Asking what a nanobody needs on a basic patch of ribosomal protein uL29

What stands out on this surface? A single phenylalanine, set on a helix among arginines and lysines. It offers a binder one flat aromatic face, while nearly everything around it offers positive charge. The target is the large ribosomal subunit protein uL29 from Chlamydiota, possibly one domain of it, and the binder is a nanobody. Every structure and every effect on binding described here is calculated, not measured, so whether any of these designs truly binds is unknown.

Target, uL29: MARAKKKQEEKDQSIDELRAAAAALDREIFQLRNELSMQKKLEKPHLLKVKRKEKARVLTTITLKQKGVA
Binder, starting nanobody: QVQLVESGGGLVQAGGSLRLSCAASGITLSTYDTGWYRQAPGKERELVAGIGYIAGVPYYADSVKGRFTISRDNAKNTVYLQMNSLKPEDTAVYYCAAQPGYSLTPEYWGQGTQVTVSS

Predicted complex (target, then binder):
């Protein structure tokens, strides 16, 4: 449910909005990486995997829009 | 064989600048999340700046925002950290590290370069 809704939002967004989303995801990912480095554990380890997958989808959507496919 | 080689550390007065370099061989840095970590004596390693795979979007810790700039030169397979307006609290060993996007922790680390900021 939430994954499908997020994918639809990405299709509706401009390339600039998608770039902003990718930037926000990278900030979240690096914040989690710093938490792991300083605390030696993550409170929510699954979030890193989820955020990385989300970034991959956003980057793919940007590429498709640049080629005129999406 | 993978190597990350840092350079550019040294002694600098407060308010000064340094530029760190991390040259990689054996991997293509643009396919890795790359970060600069620092560790002062008695403290944990802190990720101060990062640059994401492919898109290359920078991340900065709050303590260095506006003063440090990370960049990647894909042609030279090198990541840089421009450090401006340095403060004594920036004194640390700085490490370049690379990790695949699927990893929780860095897979490769440089040897570290000392940065010392005198007041």

Residues are counted straight along each chain as shown, not by an antibody numbering scheme. The phenylalanine is F30 of the target, with R27, R33, R52 and K55 nearby. In the starting model, the binder's D33 (CDR1) lies against F30 and forms a salt bridge with R33. Its L47 (framework) rests on F30 and N34, its Y59 (CDR2) covers R27, F30 and Q31, and its E44 (framework) pairs with K40. Each mutant below is compared with the incumbent, the best design so far.

Q: Take D33E, in CDR1. The old aspartate touches F30 and pairs with R33 of the target. Glutamate keeps the charge but is longer. Does the extra length matter?

A: D33E is predicted to impair binding, and the incumbent stays. The model finds no placement for E33 that it trusts, so no new contacts can be read. A likely reason is size: the longer side chain may not fit where aspartate does.

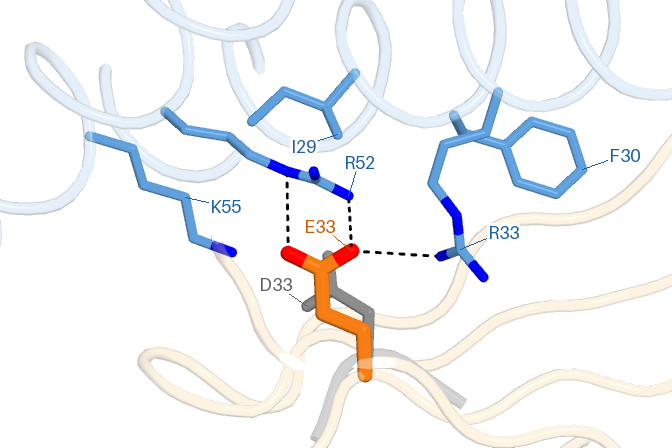
D33E beside target residues I29, F30, R33, R52 and K55, with the old side chain in gray, the new one in orange and the target in blue. These views use one predicted model apiece and draw its polar contacts as dashes; some don't hold up in repeat predictions, and the text doesn't count them.

Q: Next is G101T, in CDR3. The glycine only grazes R33 and R52. What might a small side chain with a hydroxyl do here?

A: G101T is predicted to improve binding and becomes the incumbent. T101 hydrogen-bonds to K55 and rests against it, while its backbone hydrogen-bonds to R33. Probably the threonine helps by bringing bulk and polarity where glycine has no side chain.

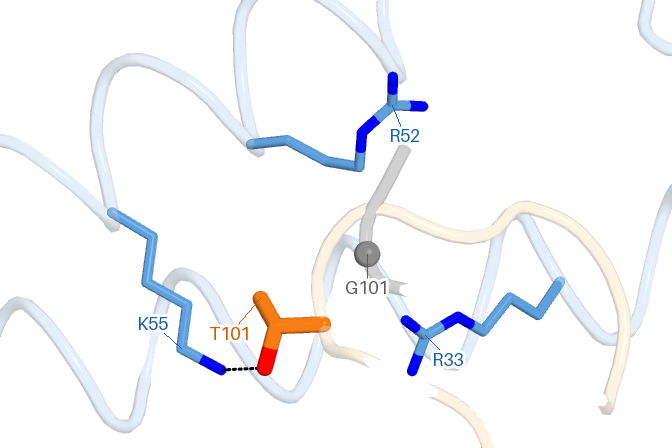
G101T beside target residues R33, R52 and K55.

Q: Now Q99E, also in CDR3, where the glutamine lies against R33. Would a negative charge suit this arginine better?

A: The mutation is expected to reduce affinity sharply, so the incumbent stays. E99 has no placement the model trusts. Opposite charges should attract, so simple chemistry does not account for this result, and the contacts offer no explanation.

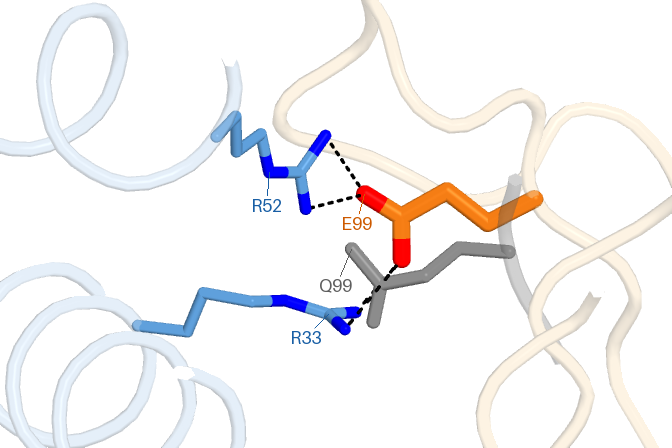
Q99E beside target residues R33 and R52.

Q: Consider Y59F, in CDR2. The tyrosine lies over F30 and Q31. Phenylalanine keeps the ring and drops the hydroxyl. Is the ring enough?

A: This mutant is predicted to bind less well, and the incumbent is kept. F59 cannot be placed with confidence. The change removes only the hydroxyl, so some polarity at this position may be useful.

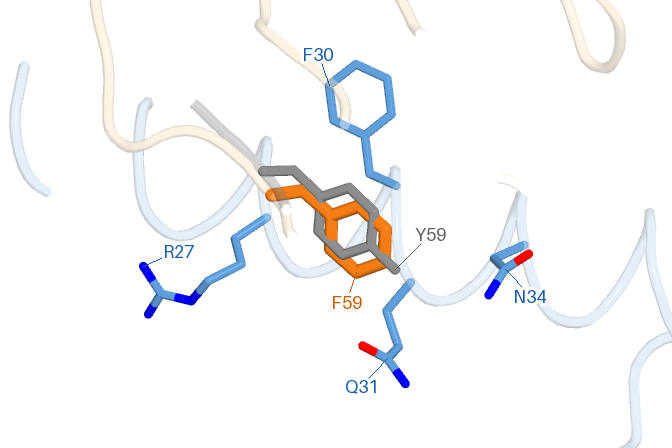
Y59F beside target residues R27, F30, Q31 and N34.

Q: Back to CDR1 with D33Q. In the incumbent, D33 touches F30 and R33 and pairs with R33 and K55, though it also sits near the like-charged D26. Can an uncharged side chain stand in?

A: D33Q is predicted to be badly damaging, and it is not carried forward. Q33 gets no trustworthy placement. The likely reason is charge: glutamine cannot form the salt bridges that aspartate makes with R33 and K55.

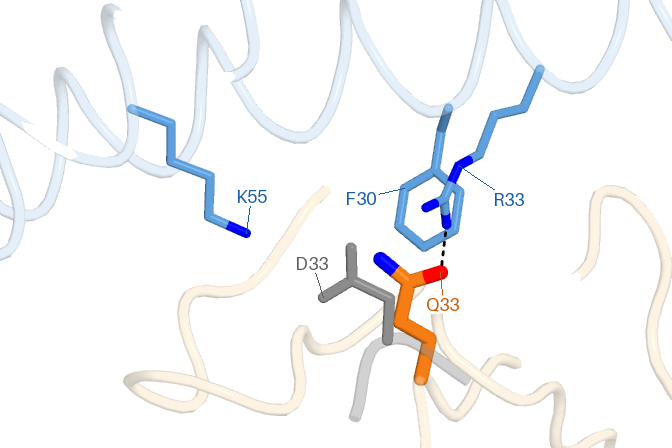
D33Q beside target residues F30, R33 and K55.

Q: What of the double mutant Y53N/Q99E? Y53, in CDR2, rests on L59 of the target, and Q99, in CDR3, rests on R33. How do the two changes fare together?

A: Y53N/Q99E is expected to reduce affinity by a wide margin, and the incumbent holds. Neither new side chain is placed with confidence. Q99E alone did about as badly, so this mutant cannot show what Y53N contributes.

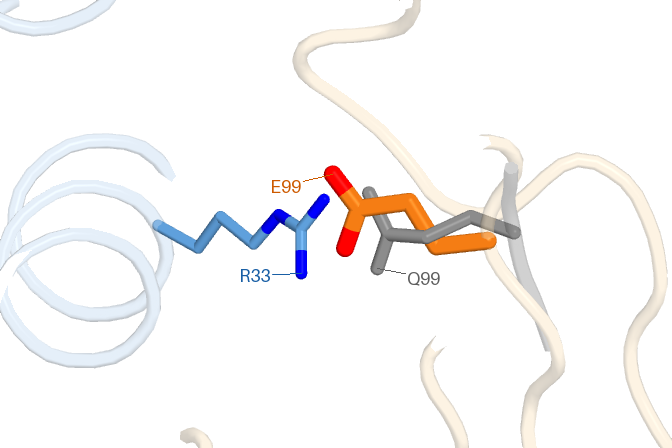
Q99E from the double mutant Y53N/Q99E, laid onto the earlier design's pose, beside target residue R33.

Q: Another pair is Y59D/Q99E. Y59 (CDR2) lies over F30 and Q31, and Q99 (CDR3) over R33. What happens when both become acidic?

A: The pair is predicted to improve binding and becomes the incumbent. The whole pose shifts. D59 still touches F30, and E99 now forms salt bridges with R33 and R52. D33 gives up F30, R33 and K55 to pair with R52, T34 gains a backbone hydrogen bond to R33, and L47 reaches R33. Acidic groups among arginines make sense, but the credit is shared: Q99E failed alone, and Y59D has not been tried alone.

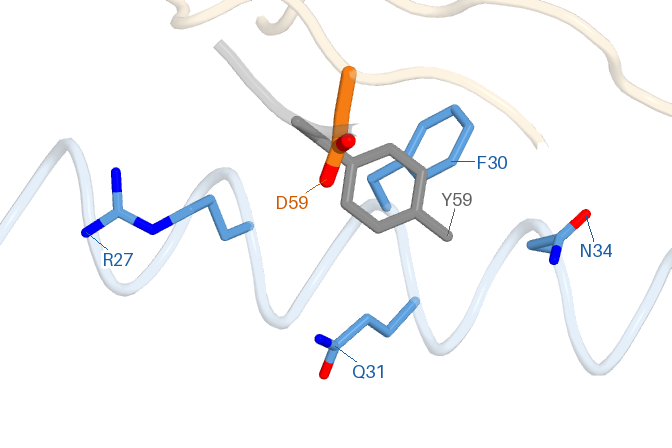
Y59D from the double mutant Y59D/Q99E, beside target residues R27, F30, Q31 and N34.

Q: P106D lies near the end of CDR3, where the proline has no steady contact with the target. Can a residue that touches nothing change the prediction?

A: P106D is predicted to be advantageous and becomes the incumbent. D106 touches nothing either. Elsewhere, E44 now rests on M38, R45 gains a backbone hydrogen bond to S37, and L47 moves its backbone bond from S37 to N34, while E99 loses its packing against R52 and S103 its backbone bond to R52. Any benefit must be indirect, and the contacts do not settle its cause.

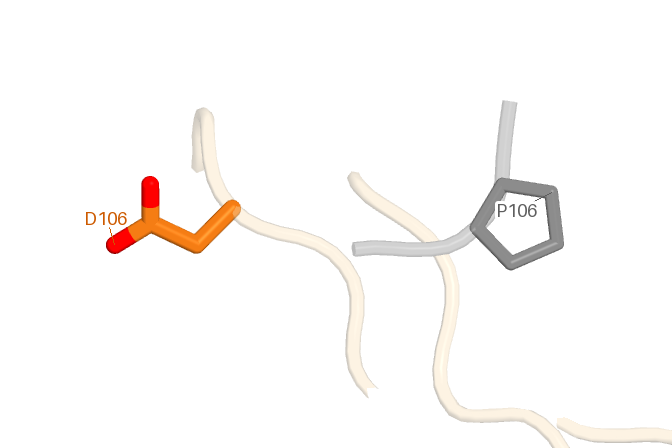
P106D with the old binder laid onto the new pose; no target residue is close enough to be drawn.

Q: G35N is in CDR1, where the glycine just brushes R33. Does a polar side chain find something to hold?

A: The mutation is predicted to impair binding, so the incumbent stays. N35 only skims F30. Meanwhile D33 loses its salt bridge with R52, T34 its backbone bond to R33, and Y37 its contact with S37. The added bulk may disturb its neighbours.

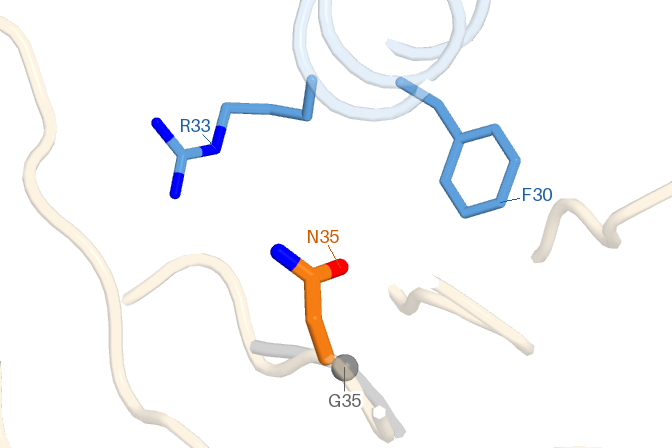
G35N beside target residues F30 and R33.

Q: D59Y puts the starting residue back into CDR2, now with E99 present. D59 touches F30. Is the original tyrosine still at home?

A: D59Y is expected to reduce affinity greatly, and the incumbent remains. Y59 covers F30 and Q31 again, but the pose shifts: D33 swaps R52 for K55, L104 reaches R52, T34 loses its backbone bond to R33, and L47 leaves R33. The loss of a negative charge near several arginines is a plausible cause. Tyrosine 59 with E99 has now done poorly twice.

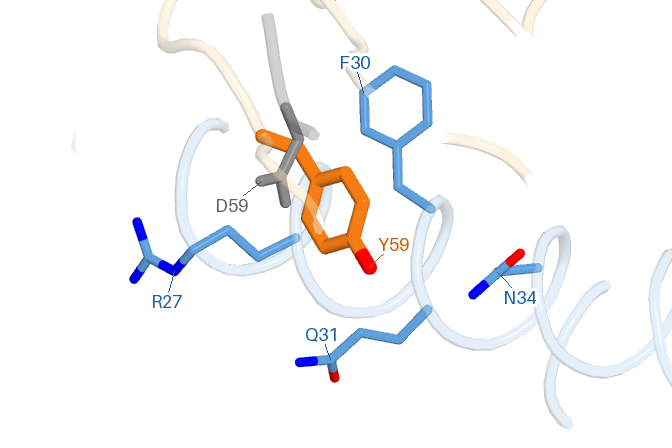
D59Y beside target residues R27, F30, Q31 and N34.

Q: G52N, in CDR2, replaces a glycine that comes only marginally near D26 and K55. What would an amide bring?

A: G52N is predicted to impair binding and is set aside. N52 does gain hydrogen bonds to D26 and R33. However, the Y53 side chain loses its hydrogen bond to the backbone of A56, and V57 loses both its contact with A23 and its backbone bond to D26. The larger side chain may cost the loop more than it earns.

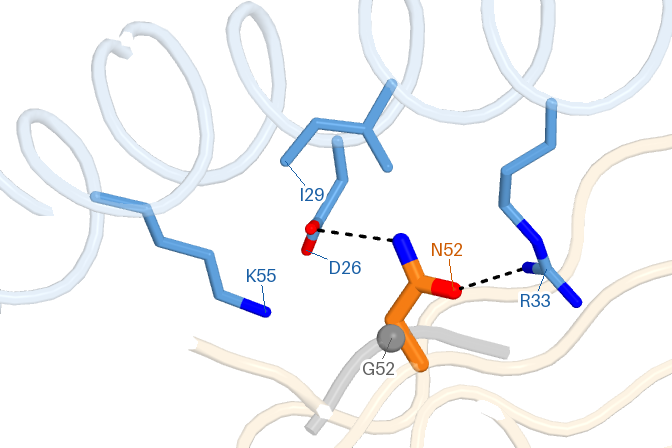
G52N beside target residues D26, I29, R33 and K55.

Q: A55T is in the same loop, where the alanine lies at the edge of contact with D26. Does an added hydroxyl help?

A: A55T is predicted to be tolerated, with binding about unchanged, so the incumbent stays. T55 hydrogen-bonds to D26 and V57 now rests on D26, but Y53 loses its bond to the A56 backbone and V57 its backbone bond to D26. The gains and losses may roughly cancel.

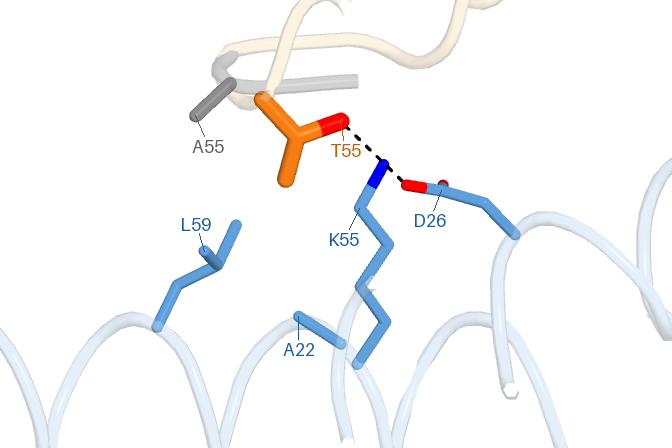
A55T beside target residues A22, D26, K55 and L59.

Q: D33S/E99L changes two acidic residues at once. D33 (CDR1) pairs with R52, and E99 (CDR3) touches R33 and pairs with both R33 and R52. Can the interface spare them?

A: The double mutant is predicted to be severely damaging, and the incumbent holds. Neither replacement is placed with confidence. The likely reason is the loss of both negative charges facing the arginines, though the two effects cannot be separated.

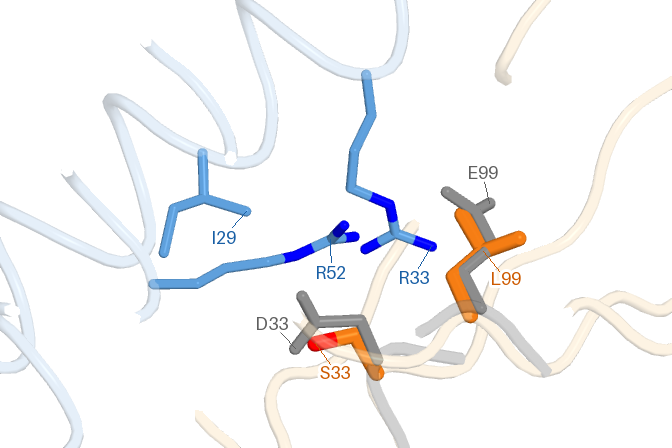
D33S/E99L laid onto the earlier design's pose, beside target residues I29, R33 and R52.

Q: G56R, in CDR2, starts from a glycine with only slight contact with D26 and K55. What does a long, positive side chain do on a mostly basic target?

A: G56R is expected to enhance affinity and becomes the incumbent. R56 itself ends up near the like-charged R19, which should not help. But D59 now touches R27 and forms a salt bridge with it, while Y53 loses its bond to the A56 backbone and V57 its links to A23 and D26. The new D59 salt bridge may be the source of the gain.

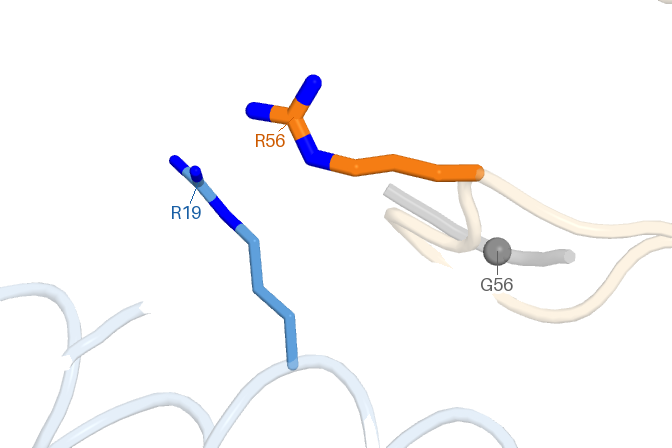
G56R with the old binder laid onto the new pose, beside target residue R19.

Q: I51M is at the start of CDR2, where the isoleucine has no steady contact with the target. Does swapping one greasy side chain for another register?

A: I51M is predicted to be tolerated, with no real change, and the incumbent is kept. M51 makes no steady contact either, which fits a change between two nonpolar residues away from the target.

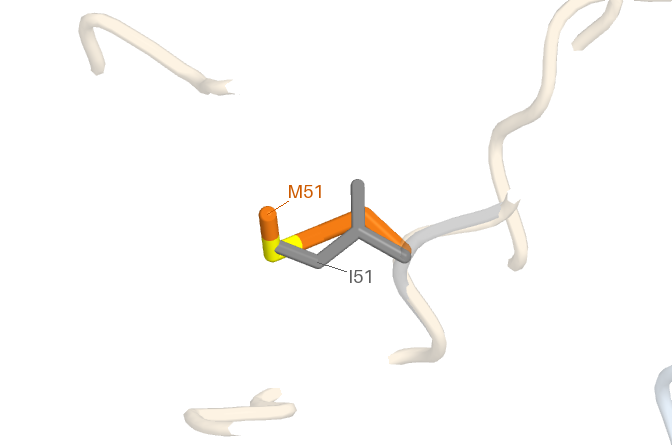
I51M, with no target residue close enough to be drawn.

Q: P100S is in CDR3, where the proline's backbone hydrogen-bonds to R52. Serine could keep that bond. Is that sufficient?

A: P100S is predicted to impair binding heavily, so the incumbent stays. The backbone bond to R52 survives, and L104 adds another. But D33 trades R52 for K55, T34 loses its bond to R33, and Y37 leaves S37, while E44 gains contact with K40. Serine lacks proline's stiff ring, so the loop may hold its shape less well.

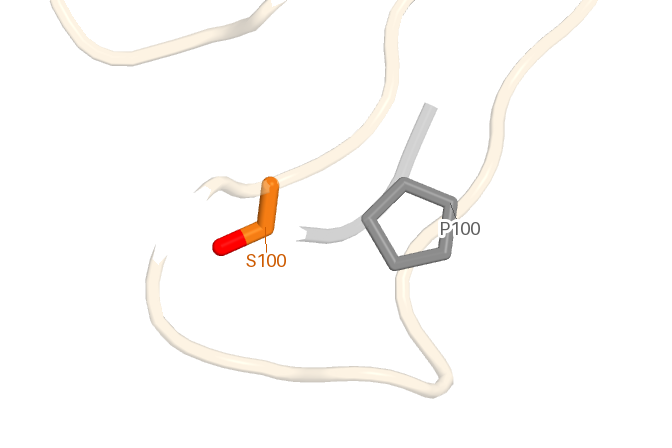
P100S with the old binder laid onto the new pose; no target residue is close enough to be drawn.

Q: R56Q revisits CDR2. R56 sits near R19, which has the same charge. Does removing the charge bring relief?

A: No relief is predicted: R56Q is expected to reduce affinity, and the incumbent remains. Q56 has no steady contact. Arginine is preferred here despite its neighbour, and the contacts do not explain why.

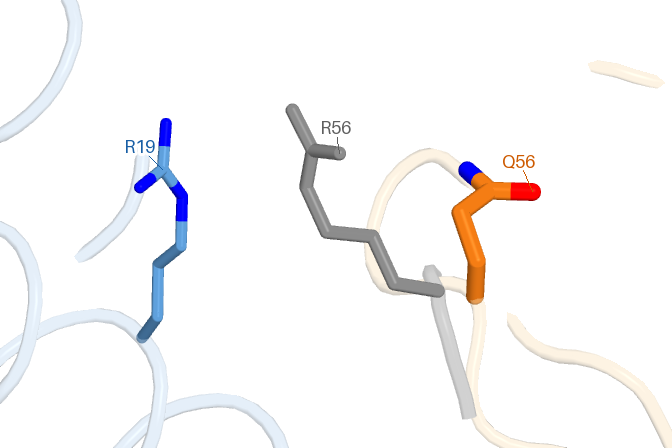
R56Q beside target residue R19.

Q: Y53R, also in CDR2, replaces a tyrosine that rests on K55 and L59 and whose backbone hydrogen-bonds to K55. Can arginine take over?

A: Y53R is predicted to be strongly damaging, and the incumbent stands. R53 has only fleeting contact with K55 and L59, and T34 loses its backbone bond to R33. New contacts from D33 to K55, V57 to A23 and E99 to R33 do not make up for it. Placing a positive charge beside K55 in place of an aromatic ring is the likely fault.

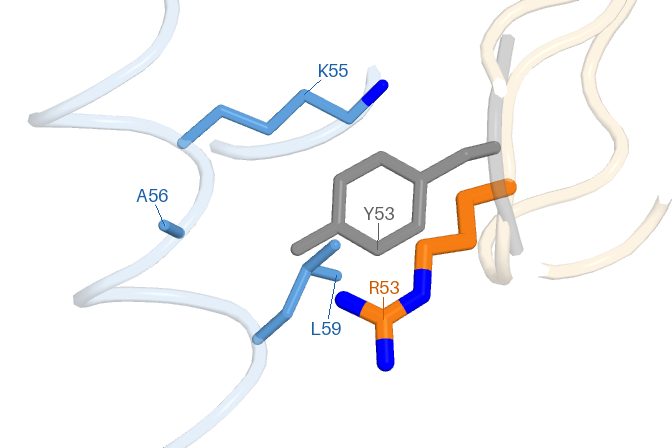
Y53R beside target residues K55, A56 and L59.

The overall best is therefore the G56R mutant, which carries G101T, Y59D/Q99E, P106D and G56R together. It is predicted to bind far better than the start, with moderate confidence in its modelled interface.

Final design: QVQLVESGGGLVQAGGSLRLSCAASGITLSTYDTGWYRQAPGKERELVAGIGYIARVPDYADSVKGRFTISRDNAKNTVYLQMNSLKPEDTAVYYCAAEPTYSLTDEYWGQGTQVTVSS

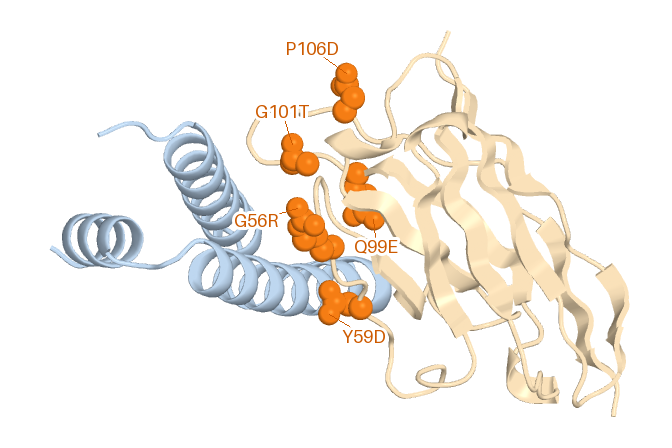
The whole final complex, with the target in pale blue, the binder in pale orange and the side chains that differ from the start as orange spheres.

So what does this target want from a binder? Above all, the predictions favor well-placed negative charge. In the final model D33 pairs with R52, E99 with R33 and R52, and D59 with R27. Position 33 wants aspartate itself: glutamate was worse and glutamine much worse. Positions 59 and 99 are best treated as a pair, since E99 beside Y59 fared badly and D59 without E99 is untested.

Position 53 favors an aromatic side chain over K55 and L59, and arginine is a poor substitute. L47 rests on F30, R33 and N34, E44 pairs with K40, and E44 and E46 both lie against M38; these framework contacts were never varied, so their worth is unproven. Threonine at 101 helped when introduced, although it has no steady contact in the final model. Arginine at 56 and aspartate at 106 are favored for reasons the contacts leave unclear.

What should be avoided? The predictions advise against losing the charge at 33, adding asparagine at glycines 35 or 52, and replacing P100. Matching charges is a sound first guess on this surface, but the fate of Q99E shows that it depends on the neighbours.